Biochemist: The site on YoeB, a putative mRNA interferase from Mucilaginibacter, mixes hydrophobic side chains with charged and amide groups. How does a nanobody cover the greasy parts without leaving polar groups buried and unpaired?

The target sequence is: MEVIYRIIFYKEAQKDIEHWQKSGNKQAIKKISDIVEALQRNPYSKSPGDPEKLKYTDGYSRRIDRKNRITYEINDMAKEVIIFSMRGHYDDK

The starting nanobody is: EVQLVESGGGLVQAGGSLRLSCVASGIIRSLKFMAWYRQPPGNERDWVATIFLEDTFYADSVKGRFTVSRDNAKNTLYLQMNSLEPEDTATYYCWDFHSTIWGQGTLVTVSS

Structure prediction before any mutation:
Amino acid sequence: MEVIYRIIFYKEAQKDIEHWQKSGNKQAIKKISDIVEALQRNPYSKSPGDPEKLKYTDGYSRRIDRKNRITYEINDMAKEVIIFSMRGHYDDK
Amino acid sequence: EVQLVESGGGLVQAGGSLRLSCVASGIIRSLKFMAWYRQPPGNERDWVATIFLEDTFYADSVKGRFTVSRDNAKNTLYLQMNSLEPEDTATYYCWDFHSTIWGQGTLVTVSS
């Protein structure tokens, strides 16, 4: 019996998907799809993307590549994962 | 093993419409992460459109004219192409992100 979370892409994350498609970076695109599929099944899983809890929010990130991460929050009551962005490395200093 | 088979290409006059189909078979059970690409004669493949879970995305050159959709019961991805222009002439391919496989392509020729 699979546990499925609904994935919600906020506006910035939607623009980021379009950016990745236009870039032609197929490796990043595949990584994003692997992460999103993992979030659907278990947003607390330990792979892929080296998940981290963020210092300043109740959110998390997972690595797309050396320069880019996916940032998201988990709503366990609603069984939803909200993805805020998929570009850049947030500087939490 | 996953296979992708495109169909629906042909010759159409400028301003016309076509609908392309991509039938997926094998172990692929849903069309969560799929894209359409096209290869104009003598050129590289260009991104056209993407379906990503419940969202769709389009290259600037086709926005407002092309629509991607899927029918999971038929395991089929569609590309509805309206207001076709000669510059849309290409072999059209579907692509699956997960398996990273390509279909064999279907040729679309748009005459002026």

Structural biologist: That is the problem for each swap. All structures and binding outcomes here are computed predictions, not assay measurements. Numbering runs sequentially along each chain, not by an antibody scheme. The site is mostly helical, with target I7 and F9 on a strand. We compare each variant with the template, the best design so far.

Biochemist: Do F33Y, F52I and F57M together hurt or help binding?

Structural biologist: They are predicted to hurt badly. In the template, binder F33 rests on target S33, V36 and E37, binder F52 on target F9, I17, I32, S33 and V36, and binder F57 on target Q14, I17 and E18. The variant has no reliable pose, and we cannot apportion blame.

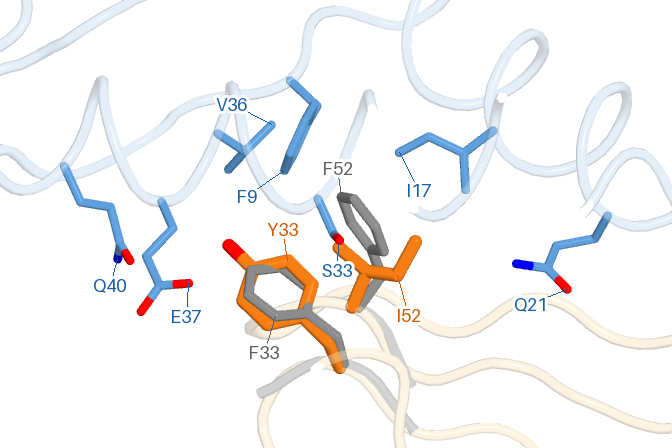
F52I and F33Y on the template's pose near target F9, I17, V36 and E37, with old side chains gray, new ones orange and target residues blue. Each close-up shows one of several predicted models, with close polar atoms joined by dashes; a bond that most other predictions lack is treated as absent in the text.

Biochemist: Are T50V, F52N and Y58N beneficial?

Structural biologist: No, they are predicted to be strongly detrimental, with no convincing pose. Valine lacks the hydroxyl with which binder T50 hydrogen-bonds to target Q21, and asparagine brings an amide to a hydrophobic patch. Either could matter. Binder Y58 only grazes target E18.

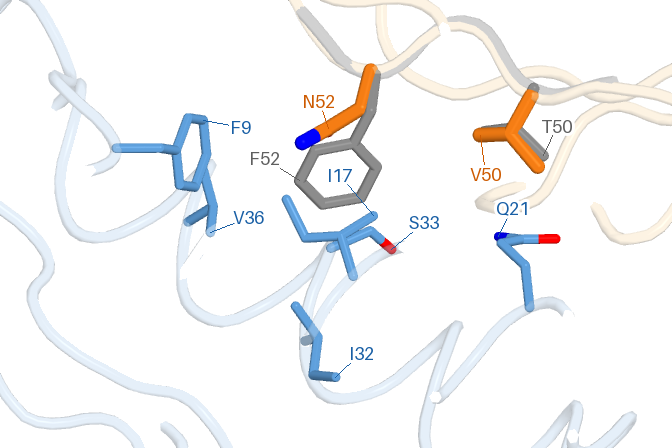
F52N and T50V on the template's pose near target F9, I17 and Q21.

Biochemist: How does D55G with Y58E compare with the template?

Structural biologist: Its predicted affinity falls short. Binder D55 and Y58 merely brush target F9 and E18, respectively, and neither replacement keeps a steady contact. Such small losses explain little. Glycine may loosen CDR2, or glutamate may repel target E18.

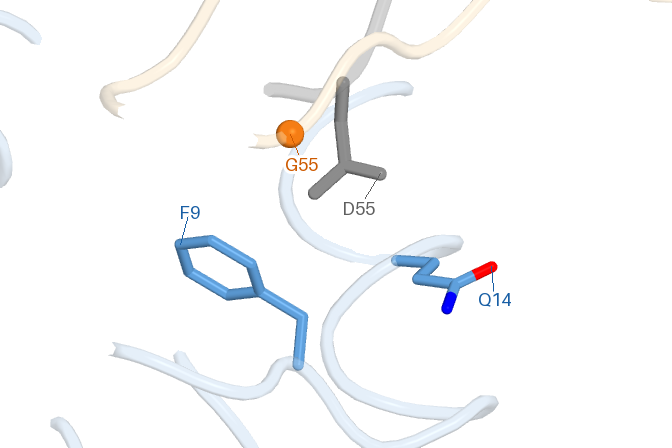
D55G beside target F9 and Q14.

Biochemist: Would L53D, F97L and T100G tighten or loosen the grip?

Structural biologist: Loosen it greatly, by prediction, leaving no dependable pose. Binder L53 lies against target I7, V36 and Q40, a plausibly awkward place for a charge. In CDR3, binder F97 covers target Q21, I29 and S33, and binder T100 meets target K30. Both lose bulk, so the cause is unresolved.

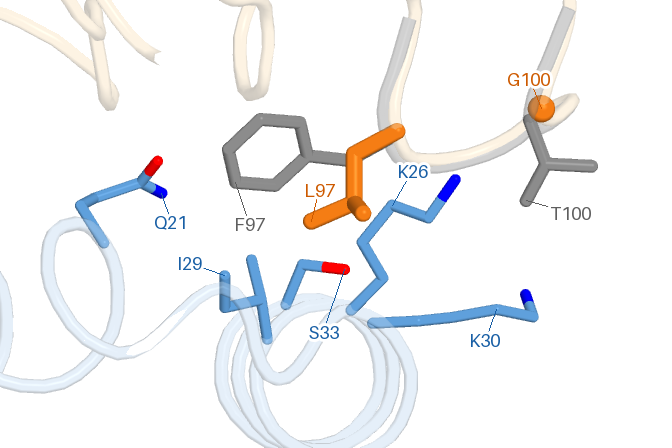
F97L and T100G on the template's pose near target Q21, I29 and K30.

Biochemist: Is the variant with F52Y, L53S and F57D a tighter or looser binder?

Structural biologist: Far looser in the model, and its placement is uncertain. All these CDR2 swaps add polarity where the template presses hydrocarbon against target I7, F9, I17 and V36. Stripping water from those new groups could be costly.

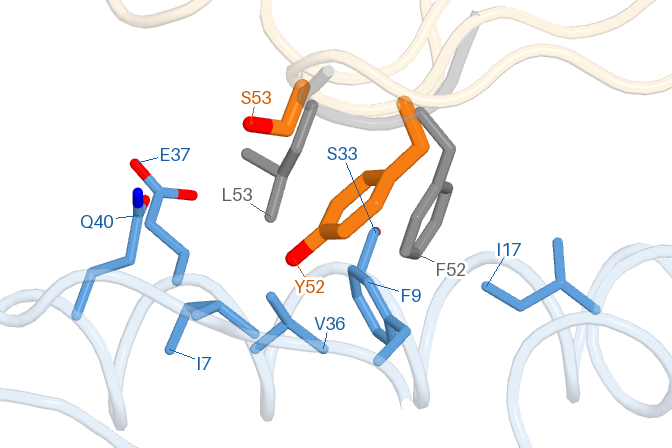
F52Y and L53S on the template's pose near target I7, F9, I17 and V36.

Biochemist: Should L53A alone keep, gain or lose binding?

Structural biologist: It is predicted to lose binding. No trustworthy pose emerges, so I can only infer that this template relies on the leucine's reach toward target I7, V36 and Q40.

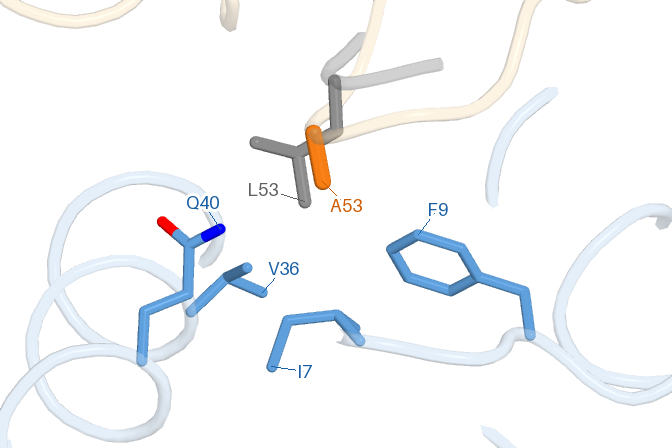
L53A near target I7, F9, V36 and Q40.

Biochemist: Does F52I by itself hurt or help?

Structural biologist: It helps, according to the prediction, and this becomes the template. The isoleucine keeps target F9 and I17 but gives up target I32, S33 and V36. Lost contacts don't explain a gain, though a smaller hydrophobic group may let the loop settle more comfortably. Its earlier poor showing alongside F33Y and F57M evidently depended on that company.

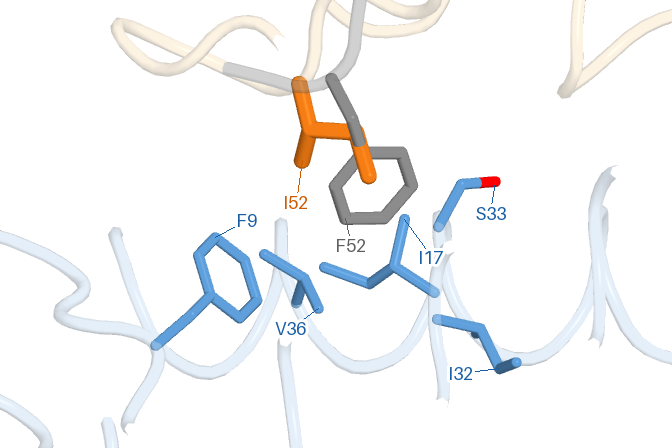
F52I among target F9, I17, I32, S33 and V36.

Biochemist: Can F33V be regarded as beneficial?

Structural biologist: No, it is computed to be highly detrimental, without a credible pose. The binder's ring lies across target S33, V36 and E37. Valine's branched shape may suit that spot poorly, but this doesn't establish that a ring is required.

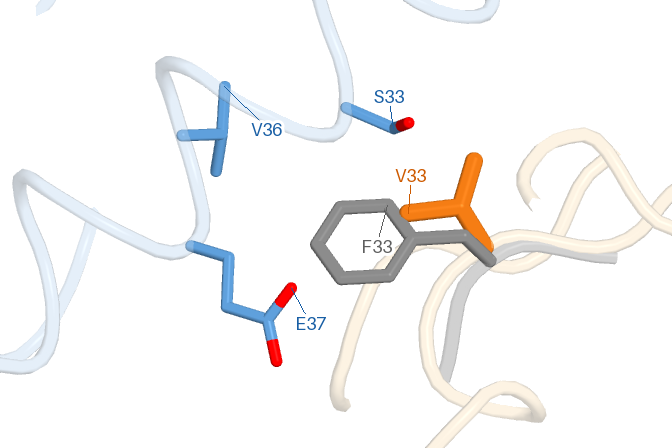
F33V on the template's pose beside target S33, V36 and E37.

Biochemist: Where does F33S with F97Q stand against the template?

Structural biologist: It outperforms it in predicted affinity, so both swaps carry forward. The new serine only skims target S33 and E37. Binder Q97 retains contact with target I29, drops target S33, and hydrogen-bonds to target Q21, which phenylalanine could only lean on. Binder K32 also gains contact with target E37. Pairing the amides is an attractive explanation, but neither swap is tested alone.

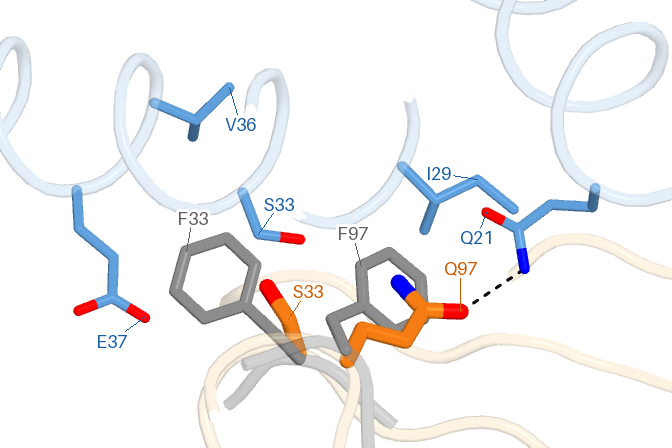
F97Q and F33S near target Q21, I29, S33 and E37.

Biochemist: Would T50D with L53K tighten or loosen the hold?

Structural biologist: The model has it loosening sharply, with no settled pose. A carboxylate replaces the binder hydroxyl that bonds to target Q21, and a lysine replaces the leucine against target I7 and V36. Partly burying either charge could be expensive.

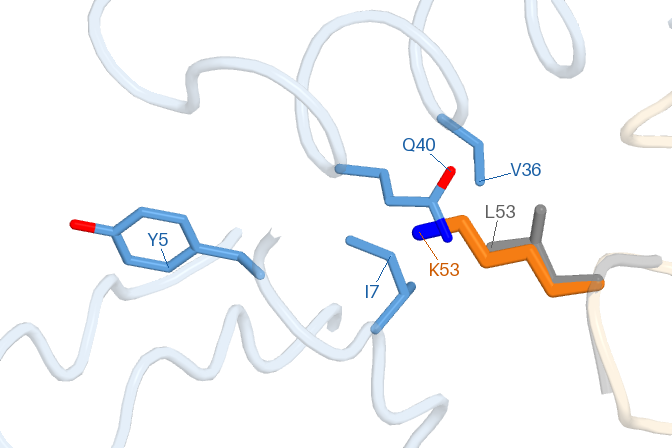
L53K on the template's pose near target I7, V36 and Q40.

Biochemist: Do I52M, D55Y and F57L make a tighter or looser binder?

Structural biologist: Looser, as predicted. Binder M52 adds target S33 to its contacts with F9 and I17. Binder Y55 keeps target F9, hydrogen-bonds to its backbone and reaches target Q14. Binder L57 keeps target I17 but trades Q14 for E18. Elsewhere, binder K63 loses its salt bridge to target E18, and binder K32 leaves target E37. Those losses may outweigh the local gains.

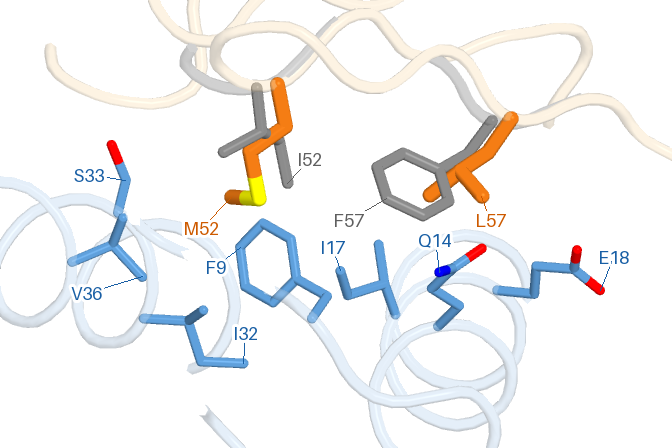
I52M and F57L near target F9, Q14, I17, E18 and S33.

Biochemist: Is I52D expected to keep, gain or lose binding?

Structural biologist: To lose a great deal, by prediction, along with any reliable pose. Binder I52 sits against target F9 and I17, which offer a carboxylate nothing to replace its water. This lone swap suggests that the position needs hydrophobic character.

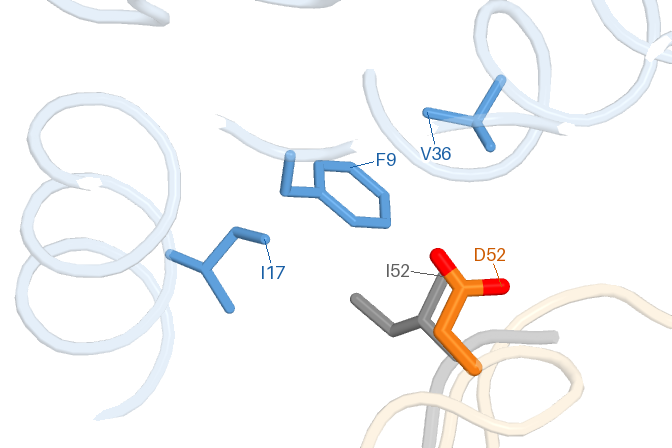
I52D on the template's pose near target F9, I17 and V36.

Biochemist: Do L53I and H98Q hurt or help?

Structural biologist: They hurt severely in the model, and the nanobody docks differently. Binder residue 53 moves from target I7, V36 and Q40 to I29. Binder residue 98 exchanges a hydrogen bond to target D34 for one to Q14. These new contacts belong to another arrangement, so they are not local improvements.

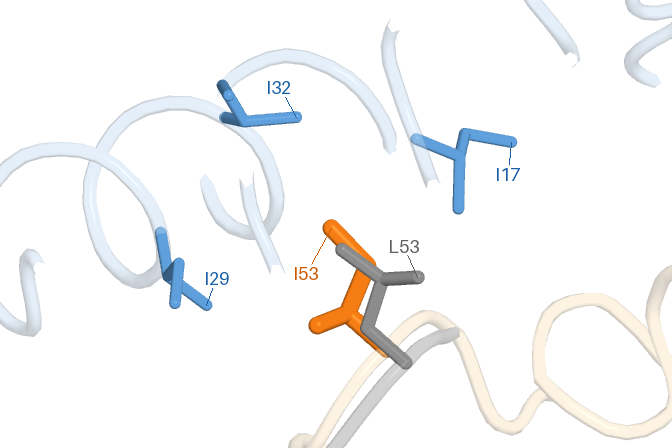
L53I near target I17, I29 and I32, with the old binder laid onto the new pose.

Biochemist: Are L53D, H98L and T100S beneficial?

Structural biologist: No, they are predicted to be very detrimental, and the pose is unresolved. Aspartate again replaces the leucine facing target I7 and V36. Binder L98 cannot make histidine's side-chain bond to target D34, and binder S100 offers target K30 less surface than threonine. Any of these might contribute.

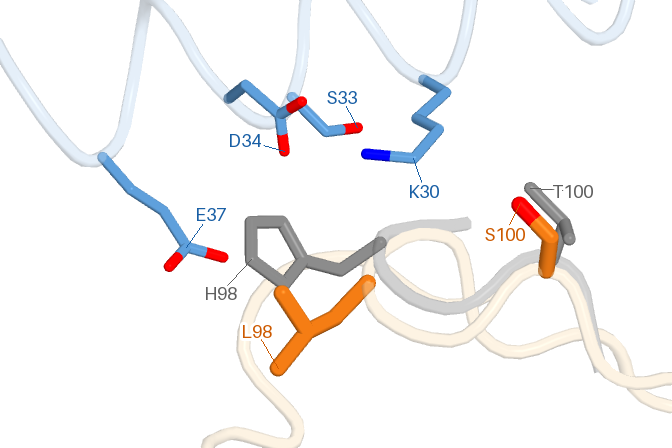
H98L and T100S on the template's pose near target K30, S33, D34 and E37.

Biochemist: How does the variant with K32D, L53A and Y58H compare?

Structural biologist: It beats the template in predicted affinity and takes its place. Binder residue 32 no longer sits near the like charge of target R41, but it loses its hydrogen bond to target Q40 and now carries a negative charge near target E37. Binder A53 keeps only target I7, and binder H58 still just grazes target E18. Binder H98 gains target S33 and E37, binder I52 trades target I17 for V36, and binder W102 leaves target K26.

The contacts give no clear cause, though the interface may settle better overall. L53A was unfavorable alone in the starting design, so its background seems to matter.

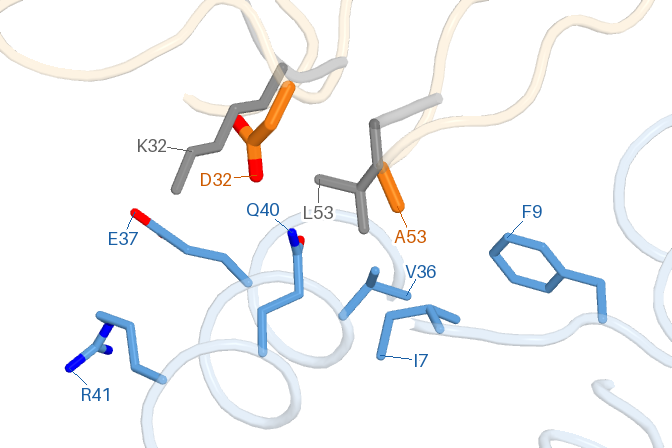
L53A and K32D near target I7, V36, E37, Q40 and R41.

Biochemist: Would A35N with T50E tighten or loosen the grip?

Structural biologist: Loosen it markedly, the prediction says, with no firm pose. Binder A35 scarcely reaches target Q21, while binder T50 nestles against it and hydrogen-bonds. Larger side chains, one of them charged, may crowd that glutamine.

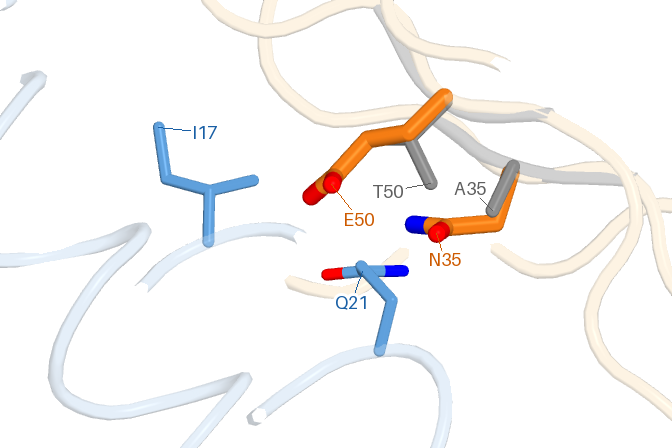
T50E and A35N on the template's pose near target I17 and Q21.

Biochemist: Is R29H with F57I tighter or looser?

Structural biologist: Much looser in the model, and the pose shifts. Binder R29 forms a salt bridge with target E37, whereas the shorter, mostly neutral histidine finds no steady partner. Binder residue 57 leaves target Q14 and I17 for I4 and R6. Losing either anchor could allow the slide.

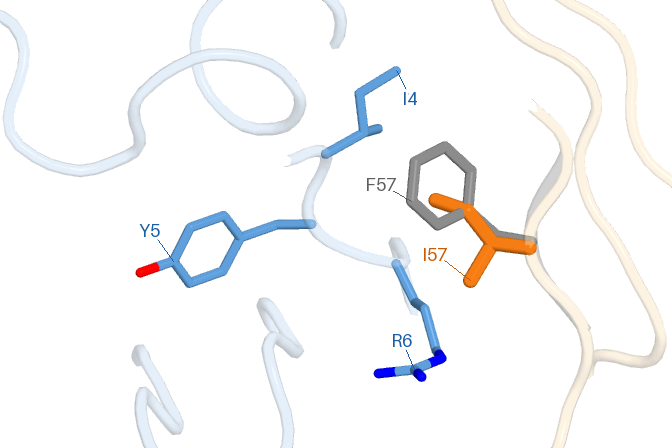
F57I near target I4, Y5 and R6, with the old binder laid onto the new pose.

Biochemist: Should I52Y, F57D and Q97F keep, gain or lose binding?

Structural biologist: They are predicted to lose much of it, with no convincing pose. Tyrosine adds bulk and a hydroxyl beside target F9 and V36, aspartate replaces the ring on target Q14 and I17, and phenylalanine cannot hydrogen-bond to target Q21. Their effects cannot be separated.

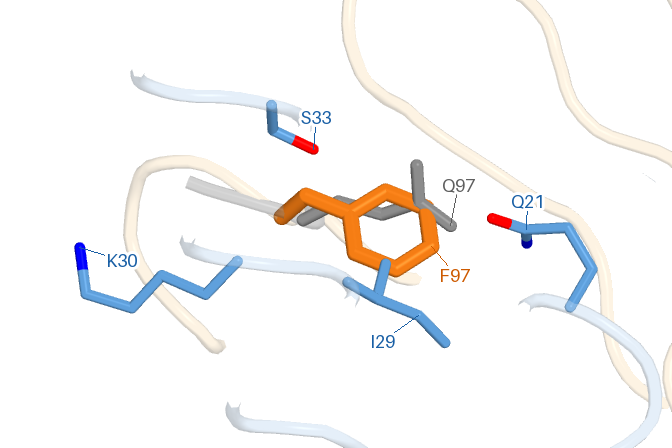
Q97F on the template's pose near target Q21, I29, K30 and S33.

Biochemist: Which design is best overall?

Structural biologist: The one carrying K32D, F33S, F52I, L53A, Y58H and F97Q. It is predicted to bind far better than the start, and its interface is modelled with confidence.

Its sequence is: EVQLVESGGGLVQAGGSLRLSCVASGIIRSLDSMAWYRQPPGNERDWVATIIAEDTFHADSVKGRFTVSRDNAKNTLYLQMNSLEPEDTATYYCWDQHSTIWGQGTLVTVSS

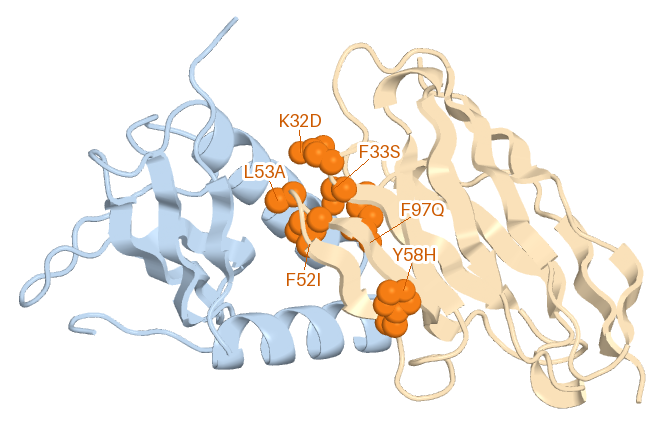
The final complex, with target pale blue, binder pale orange and side chains that differ from the start as orange spheres.

Biochemist: What does this target want from a binder?

Structural biologist: The predictions favor hydrophobic cover on one patch and paired polar groups around it. Binder position 52 suits a moderately sized hydrophobic side chain against target F9 and V36, and isoleucine there is the only gain traced to a single swap. Binder F57 covers target Q14 and I17. Position 53 stays nonpolar beside target I7, its best size apparently depending on context.

Target Q21 takes hydrogen bonds from binder Y37, T50 and Q97, and binder S33 bonds to target S33. In CDR3, binder H98 bonds to target D34, while binder W95 and T100 rest on target K26 and K30, respectively. Salt bridges join binder R29 to target E37 and binder K63 to target E18.

The predictions argue against aspartate at binder position 52 and, in the background tested, valine at 33. Charges at 50, 53 or 57 and replacements of F57 or H98 also fare poorly, though only in combinations. They favor a well-matched fit over simply adding contacts.